Reshaping an antibody against the winged-helix domain of a Ribonuclease R protein

An aspartate near the end of a helix, with an arginine immediately after it, sat at the centre of this site. The target was a Ribonuclease R winged-helix domain-containing protein from Paraburkholderia, and the binder an antibody Fv. All structures and outcomes here were predicted by computer, and none was tested experimentally.

Target: MKRDQDLLWGILAVLEASEKGDENDDSIAAALGKTHPDVSFEAIRHHLLLLDDRGLAVQHGAGNWRITDIGHNAVASNPAHVTHMHTRLNQ

Starting antibody: VH: QVQLVQSGAEVKKPGASVKVSCKASGYTLTDYVIQWVRQAPGQGLEWMGEILPQTDYAEYTENFKDRVTMTRDTSTSTVYMELSSLRSEDTAVYYCARNYRRDGVVLPFAVWGQGTLVTVSS VL: DIQMTQSPSSLSASVGDRVTITCGASENIGDFLNWYQQKPGKAPKLLIYGASNLVDGVPSRFSGSGSGTDFTLTISSLQPEDFATYYCQNNLLSYFTFGQGTKVEIK

Predicted complex (target, then binder):
């Protein structure tokens, strides 16, 4: 996928699949290591901040993140982008 | 009170570079991504890319990635867009813009600078 | 990347007319579609976000509809101040593309 669109979708998939409602950035990075093994923590943090600016995710306290209703709508409108991520995260 | 104030008009020759500034006031620069959009005379809006001042990370469209650099100076609450190897078709008004976030609602591209006319002529 | 195609490129209408502008996306963008109004010499102004949500302060004669790939901006009763160019924009994730614009002229 061009640029980091796969990474943005991957982060949304991790946040949407969260059983706790929140995920810390270390847990997000660990989950994405299964699908994006070459992506640095710095890149993941930057893309979380992009999602925040767009209203798709919000930070709750230091390093904890949650998908928003707008983020859920993005995933629901385009489920193919995140379907394989949900499968891998459930493994 | 929230404002993006851009630098003044520029006249350049082909092959030169131009650096347009966008100064933020009424908010903390690092809280928002800054978008850059240009508009050639009588033409539509073209998104060029964005910079997140907190990380100094910028992303550019394919059309601009080889000629554009976006930077920031947090001490002056200013971002910059520099376009090199100018051509006559780069004549345009260049805008900076950002989202507006309030009470869980995000209004995309809700705050715009006034625009900077860059004219490229021989 | 996602291409946005507006129709028509321009139109002329009388005060009081119903005006309809369409916007097509080259792939499914859900409801991540925004509408802007731009008057000569001014920066664009956001009218509608999320396909159908009217920004506070925008007159209720403006409305948006659609999802997926086909979207519509409607002005129910055109007013003299509505002379402008209108742009749709995709804002699904990181690459934001605008339609080419629709110029609305008052007869």
């Amino acid at each position: 996928m061009k640029r980091d669109q796969d990474l943005l979708w991957g982060i949304l998939a991790v946040l949407e699949a969260s059983e706790k409602g929140d995920e810390n950035d270390d847990s997000i990075a660990a989950a994405l290591g299964k699908t994006h093994p070459d992506v640095s923590f710095e890149a993941i943090r930057h893309h979380l901040l992009l999602l925040d600016d767009r209203g798709l995710a919000v930070q709750h306290g230091a390093g904890n993140w949650r998908i928003t209703d707008i983020g859920h709508n993005a995933v629901a409108s385009n489920p193919a982008h995140v379907t394989h991520m949900h499968t891998r995260l459930n493994q | 009170q929230v404002q993006l104030v851009q630098s003044g008009a520029e006249v350049k020759k082909p092959g030169a570079s131009v650096k347009v500034s966008c100064k933020a006031s009424g908010y903390t620069l690092t809280d928002y991504v800054i978008q850059w959009v240009r508009q050639a005379p009588g033409q539509g809006l073209e998104w060029m890319g964005e910079i997140l001042p907190q990380t100094d990370y910028a992303e550019y469209t394919e059309n601009f990635k080889d000629r554009v650099t976006m930077t920031r100076d947090t001490s002056t609450s200013t971002v910059y867009m520099e376009l090199s190897s100018l051509r006559s078709e780069d004549t345009a008004v260049y805008y900076c813009a950002r989202n507006y976030r309030r009470d869980g609602v995000v209004l995309p591209f809700a705050v715009w600078g006034q625009g900077t006319l860059v004219t490229v002529s021989s | 990347d996602i291409q946005m195609t507006q129709s028509p490129s321009s139109l002329s209408a009388s005060v009081g007319d119903r005006v309809t502008i369409t916007c097509g996306a080259s792939e499914n963008i859900g409801d991540f579609l925004n509408w802007y109004q731009q008057k000569p010499g001014k920066a664009p102004k956001l009218l509608i976000y999320g396909a159908s949500n009217l920004v506070d302060g925008v007159p209720s004669r403006f409305s948006g509809s659609g999802s997926g790939t086909d979207f519509t901006l409607t002005i129910s009763s055109l007013q003299p101040e509505d002379f402008a160019t209108y742009y749709c924009q995709n804002n699904l994730l990181s690459y934001f593309t605008f339609g080419q614009g629709t110029k609305v002229e008052i007869k």

Numbering runs sequentially along each chain, and antibody residues are marked heavy or light. Initially, target D53 was hydrogen-bonded by heavy N99 and the backbone of heavy V33, while target R54 formed a salt bridge with heavy E50. Light L92 and L93 lay on a hydrophobic patch around target W9. Each round mutated the best design so far, the incumbent, and was judged against it.

Round 1. Heavy V106E + light S94W was predicted to diminish binding greatly. Heavy V106, in CDR-H3, had rested on target R54 and G55, while light S94, in CDR-L3, only grazed target Q5, L8 and R54. The variant could not be placed reliably, so neither the new charge nor the bulky indole could be singled out.

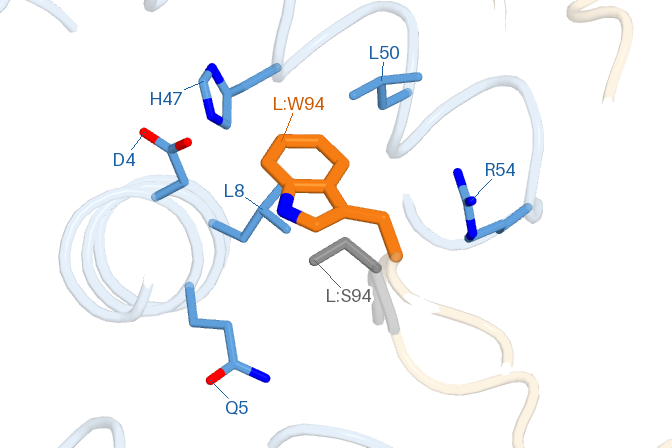
Light S94W near target Q5, L8 and R54, with the old side chain gray, the new one orange and target residues blue. Here and below, any dashes link polar atoms that lie close in one sampled model; the text counts only contacts that most of the models share.

Round 2. With light L93K + F96L, predicted binding fell steeply, and again no dependable pose emerged. Light L93 had nestled against target L8, W9 and L56, and light F96 against target R54. Burying a lysine among those greasy side chains would probably be costly, though losing the ring beside the arginine may also have mattered.

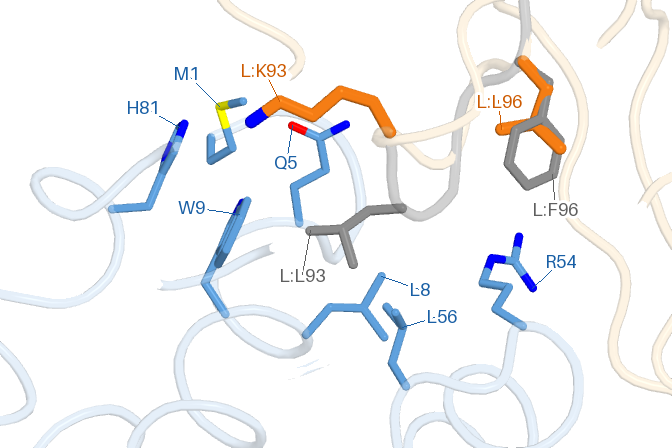
Light L93K + F96L, laid onto the earlier pose, near target L8, W9, R54 and L56.

Round 3. Heavy R101M + V106Q + light G30L was predicted to diminish binding sharply. The mutations removed a positive charge beside target D53, put a polar group where valine had met target R54 and G55, and added bulk near target S77. The modelled complex was too uncertain to show which did the harm.

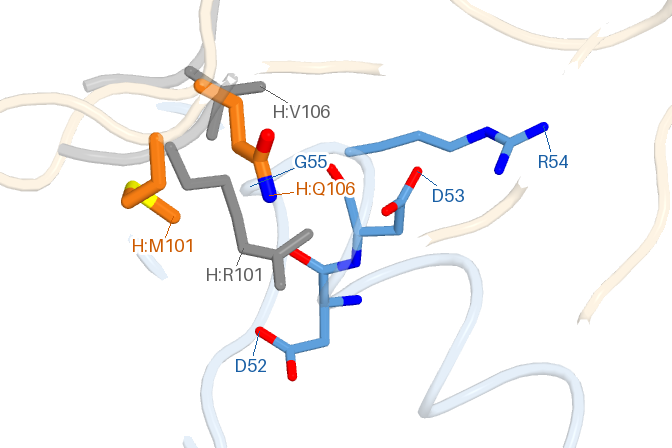
Heavy V106Q + R101M, laid onto the earlier pose, near target D52, D53, R54 and G55.

Round 4. Heavy V33A + light S94I was predicted to boost binding. In CDR-H1, alanine gave up valine's packing on target D53 but kept the backbone hydrogen bond. Isoleucine packed against target Q5 and L8, which serine had hardly reached. Better hydrophobic coverage, more room around the aspartate, or both could account for the gain. This design became the incumbent.

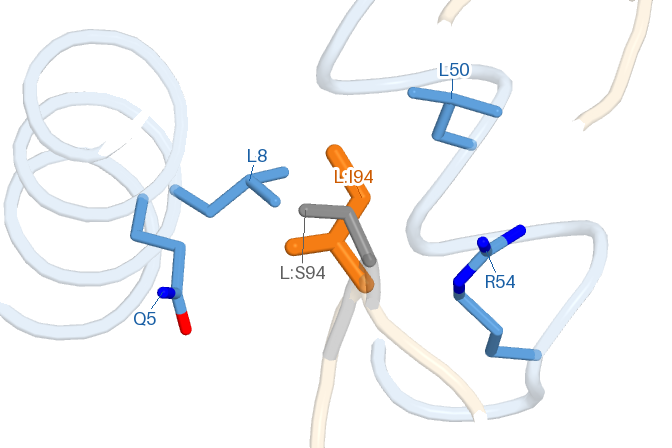
Light S94I beside target Q5, L8, L50 and R54.

Round 5. Heavy A33W + light L92H brought a large drop in predicted binding. Tryptophan may have crowded the backbone bond from heavy A33 to target D53, and histidine was a more polar partner than leucine for target W9 and A74. With no trustworthy pose, both remained conjectures.

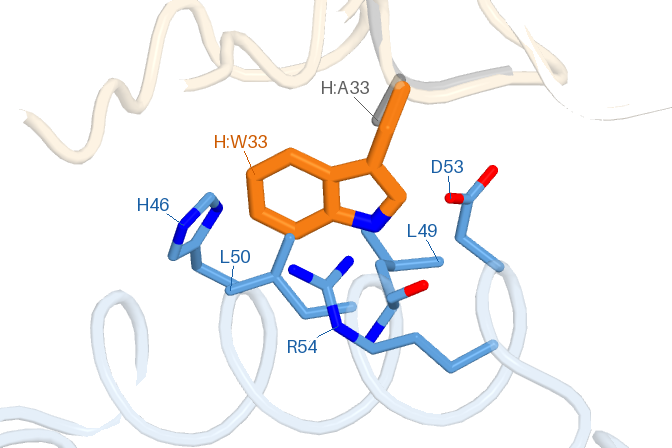
Heavy A33W, laid onto the earlier pose, near target L49, L50, D53 and R54.

Round 6. Heavy A33R + V105E + light I94S was predicted to diminish binding severely. The arginine formed a salt bridge with target D53, but lost the backbone bond and approached the like charge of target R3. Heavy E50 switched from target R54 to R3. Serine traded packing on target Q5 and L8 for a backbone bond to R54, and heavy position 105 stayed clear of the target. The new ion pairs apparently could not repay this rearrangement.

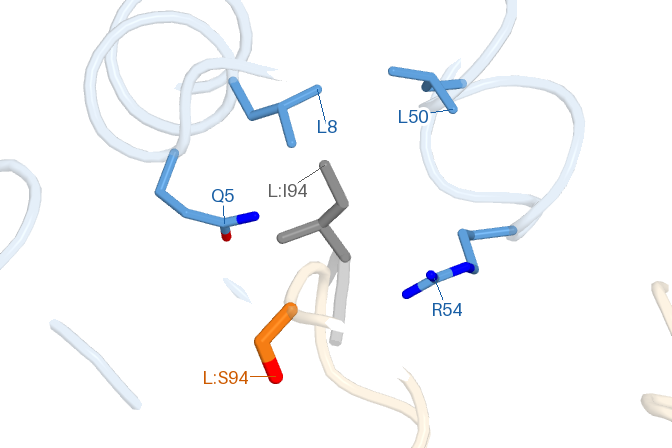
Light I94S beside target Q5, L8 and R54.

Round 7. Predicted binding diminished with light F32L + I94V. In CDR-L1, phenylalanine had spanned target L56, I70, N73 and A74, whereas leucine reached only A74. Valine left target L8 for R3 while keeping Q5, and light N28 lost its hydrogen bond to target S77. Two smaller side chains plausibly covered too little hydrophobic surface.

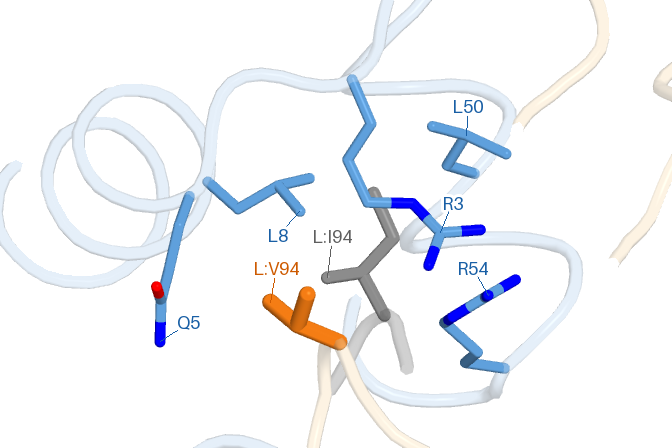
Light I94V beside target R3, Q5 and L8.

Round 8. Heavy Y57S + light L92P + Y95F was predicted to diminish binding greatly. In CDR-H2, serine replaced packing on target H46 with a hydrogen bond, but heavy T55 lost its own bond to that histidine. Proline abandoned target W9 and A74. Phenylalanine, lacking the hydroxyl, kept none of tyrosine's contacts with target M1 and Q5. Any of these losses could have contributed.

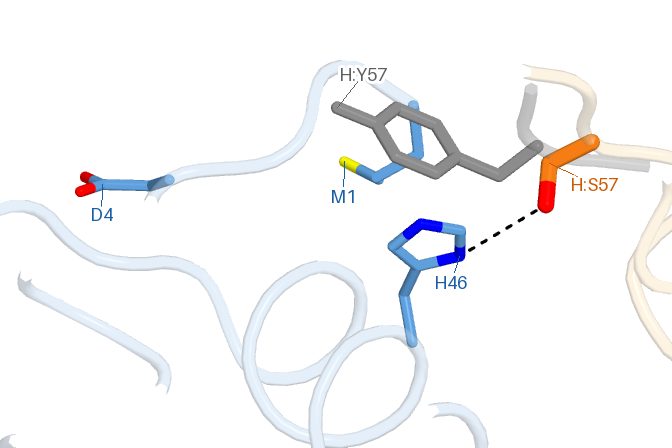
Heavy Y57S near target M1, D4 and H46.

Round 9. Heavy Y32F + light F32M left predicted binding about the same, and the incumbent stayed. Either heavy-chain ring merely brushed target D53. Methionine retained only target I70 from the light-chain ring's broad footprint, while heavy R101 gained a salt bridge to target D52. That may have compensated, or the ring may have been less essential than round 7 suggested.

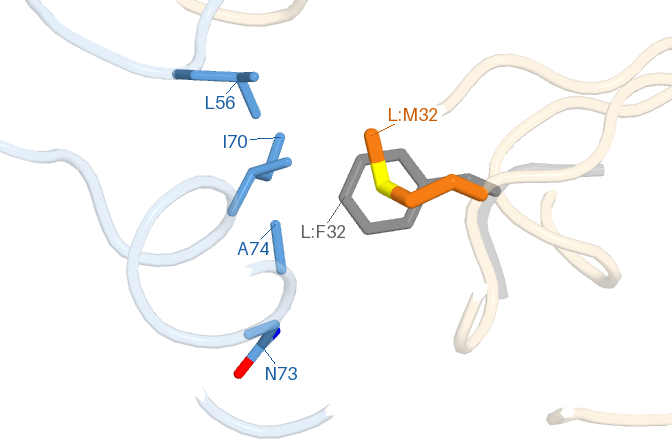
Light F32M near target L56, I70, N73 and A74.

Round 10. For heavy N99P + light I94F, the prediction was a steep loss of binding, with no settled pose. Heavy N99 had hydrogen-bonded both the side chain and backbone of target D53, which proline, having no donor, cannot do. Phenylalanine may also have been too large for isoleucine's place against target Q5 and L8.

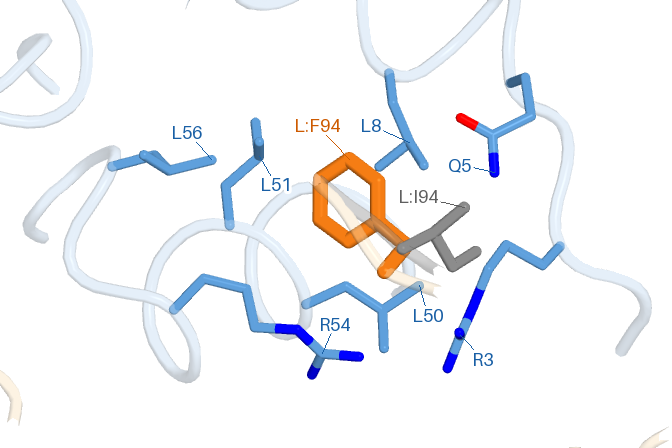
Light I94F near target Q5, L8 and R54.

Round 11. Heavy Y32H + light L93V was predicted to boost binding. Histidine hydrogen-bonded target D53, which tyrosine had scarcely touched, and heavy R101 moved its salt bridge from D53 to D52. Valine kept the packing on target L8 and W9 and the backbone bond to R54, adding L12 and L56. Either the polar or the hydrophobic gain could have been responsible, and both mutations passed into the new incumbent.

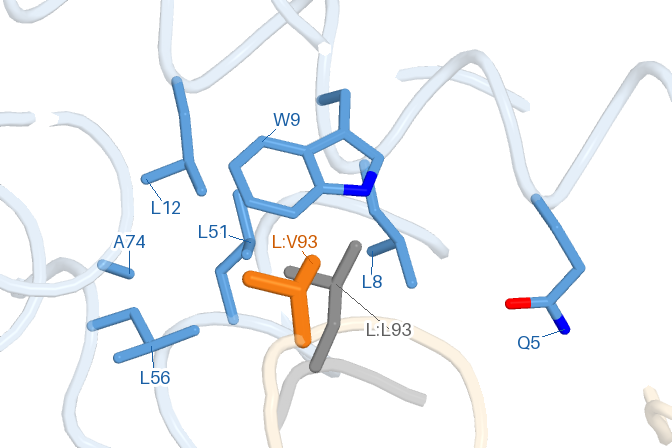
Light L93V among target L8, W9, L12 and L56.

Round 12. Heavy A33P + light L92F + I94L diminished predicted binding considerably. Proline, with no backbone NH, still touched target D53 but lost the hydrogen bond, a plausible cause. Phenylalanine extended beyond target W9 and A74 to S77 and N78, while the new leucine exchanged target W9 for R3. The wider footprint did not rescue the combination.

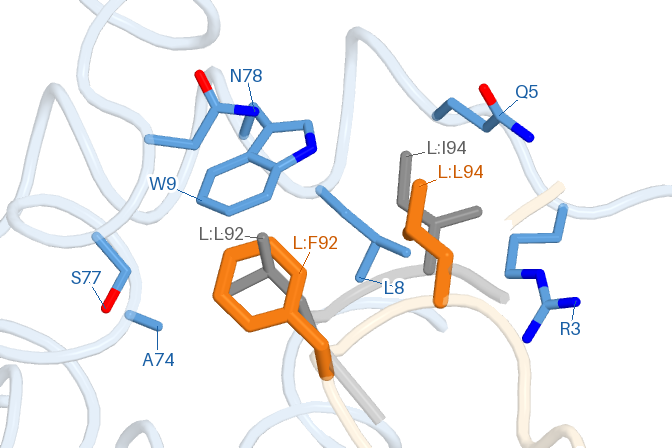
Light I94L + L92F near target R3, Q5, L8, W9, A74 and S77.

Round 13. Heavy Y57I + L107I + light V93L was predicted to boost binding and took over as the incumbent. Heavy I57 packed on target H46 as tyrosine had, and heavy position 107 made no lasting contact before or after. The restored light L93 held target L8, W9 and R54 but gave up L12 and L56. These contacts did not explain the gain, although the reversal suggested that valine had been dispensable.

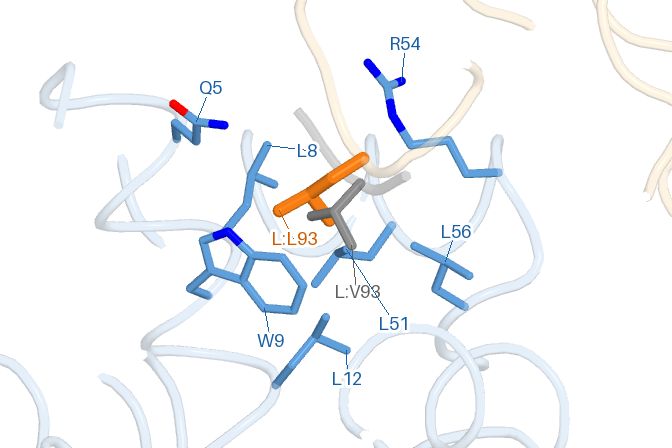
Light V93L among target L8, W9, L12, R54 and L56.

Round 14. Light L93Q + Y95H was predicted to diminish binding. Glutamine lost leucine's hold on target L8, W9 and R54. Histidine kept target Q5 but not K2, and light D1 lost its salt bridge to that lysine. Together with round 2, this suggested that polar side chains suit light position 93 poorly.

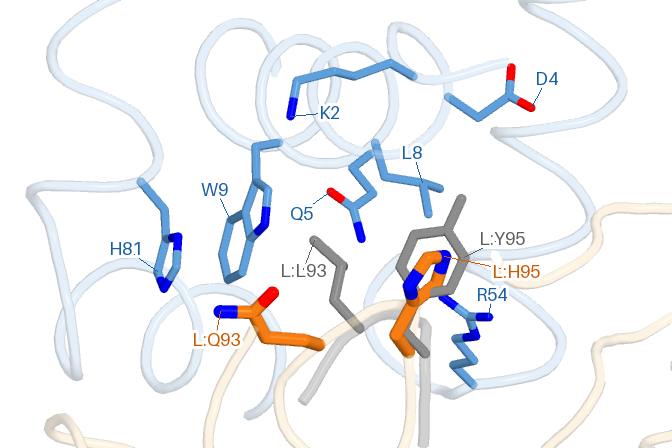
Light L93Q + Y95H near target K2, Q5, L8, W9 and R54.

Round 15. Heavy A33N + light L92W + Y95S produced a large fall in predicted binding. Asparagine kept the backbone bond and packed on target D53, but heavy H32 lost its bond to D53 and heavy T55 its bond to target H46. Tryptophan spread from target W9 and A74 onto S77 and N78, while serine let go of target K2 and Q5. The added bulk may have shifted the antibody off its polar anchors.

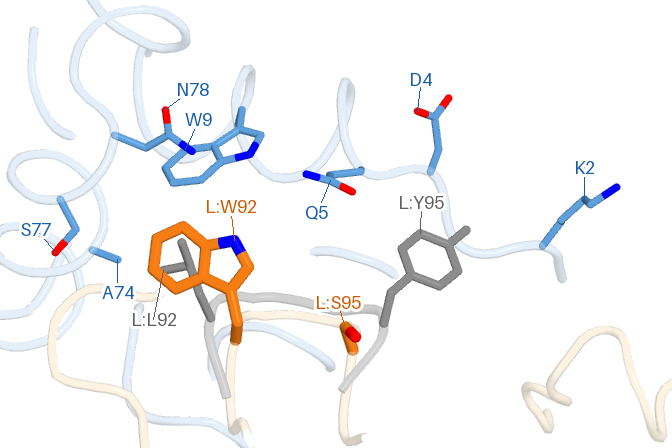
Light L92W + Y95S near target K2, Q5, W9, A74, S77 and N78.

The best design came from round 13 and carried heavy Y32H + V33A + Y57I + L107I + light S94I. Its modelled interface was confident, and it was predicted to bind far better than the starting antibody.

Final antibody: VH: QVQLVQSGAEVKKPGASVKVSCKASGYTLTDHAIQWVRQAPGQGLEWMGEILPQTDIAEYTENFKDRVTMTRDTSTSTVYMELSSLRSEDTAVYYCARNYRRDGVVIPFAVWGQGTLVTVSS VL: DIQMTQSPSSLSASVGDRVTITCGASENIGDFLNWYQQKPGKAPKLLIYGASNLVDGVPSRFSGSGSGTDFTLTISSLQPEDFATYYCQNNLLIYFTFGQGTKVEIK

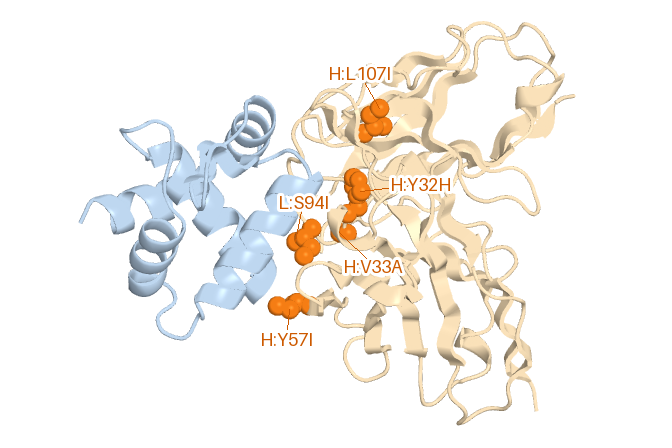
The final complex, with the target pale blue, the antibody pale orange and side chains that differ from the start as orange spheres.

Since mutations always came in groups, the preferences at single positions remain inferences. Around target D53, the predictions favored hydrogen-bond donors: heavy H32, heavy N99 and the backbone of a small heavy A33, with heavy R101 pairing with target D52. Target R54 was held by an acid, heavy E50, and flanked by nonpolar heavy V106 and light F96. Target H46 took a hydrogen bond from heavy T55 and packing from heavy L52 and I57.

On the surface formed by target L8, W9 and A74, the predictions favored medium-sized aliphatic side chains: light L92, leucine or valine at light 93, and light I94. Light Y95 covered target K2 and Q5, and light F32 lay over target I70, where methionine seemed tolerable. They argued against bulk or proline at heavy 33, proline at heavy 99, polar residues at heavy 106 or light 93, and rings at light 92 or 94, even where those rings touched more of the target.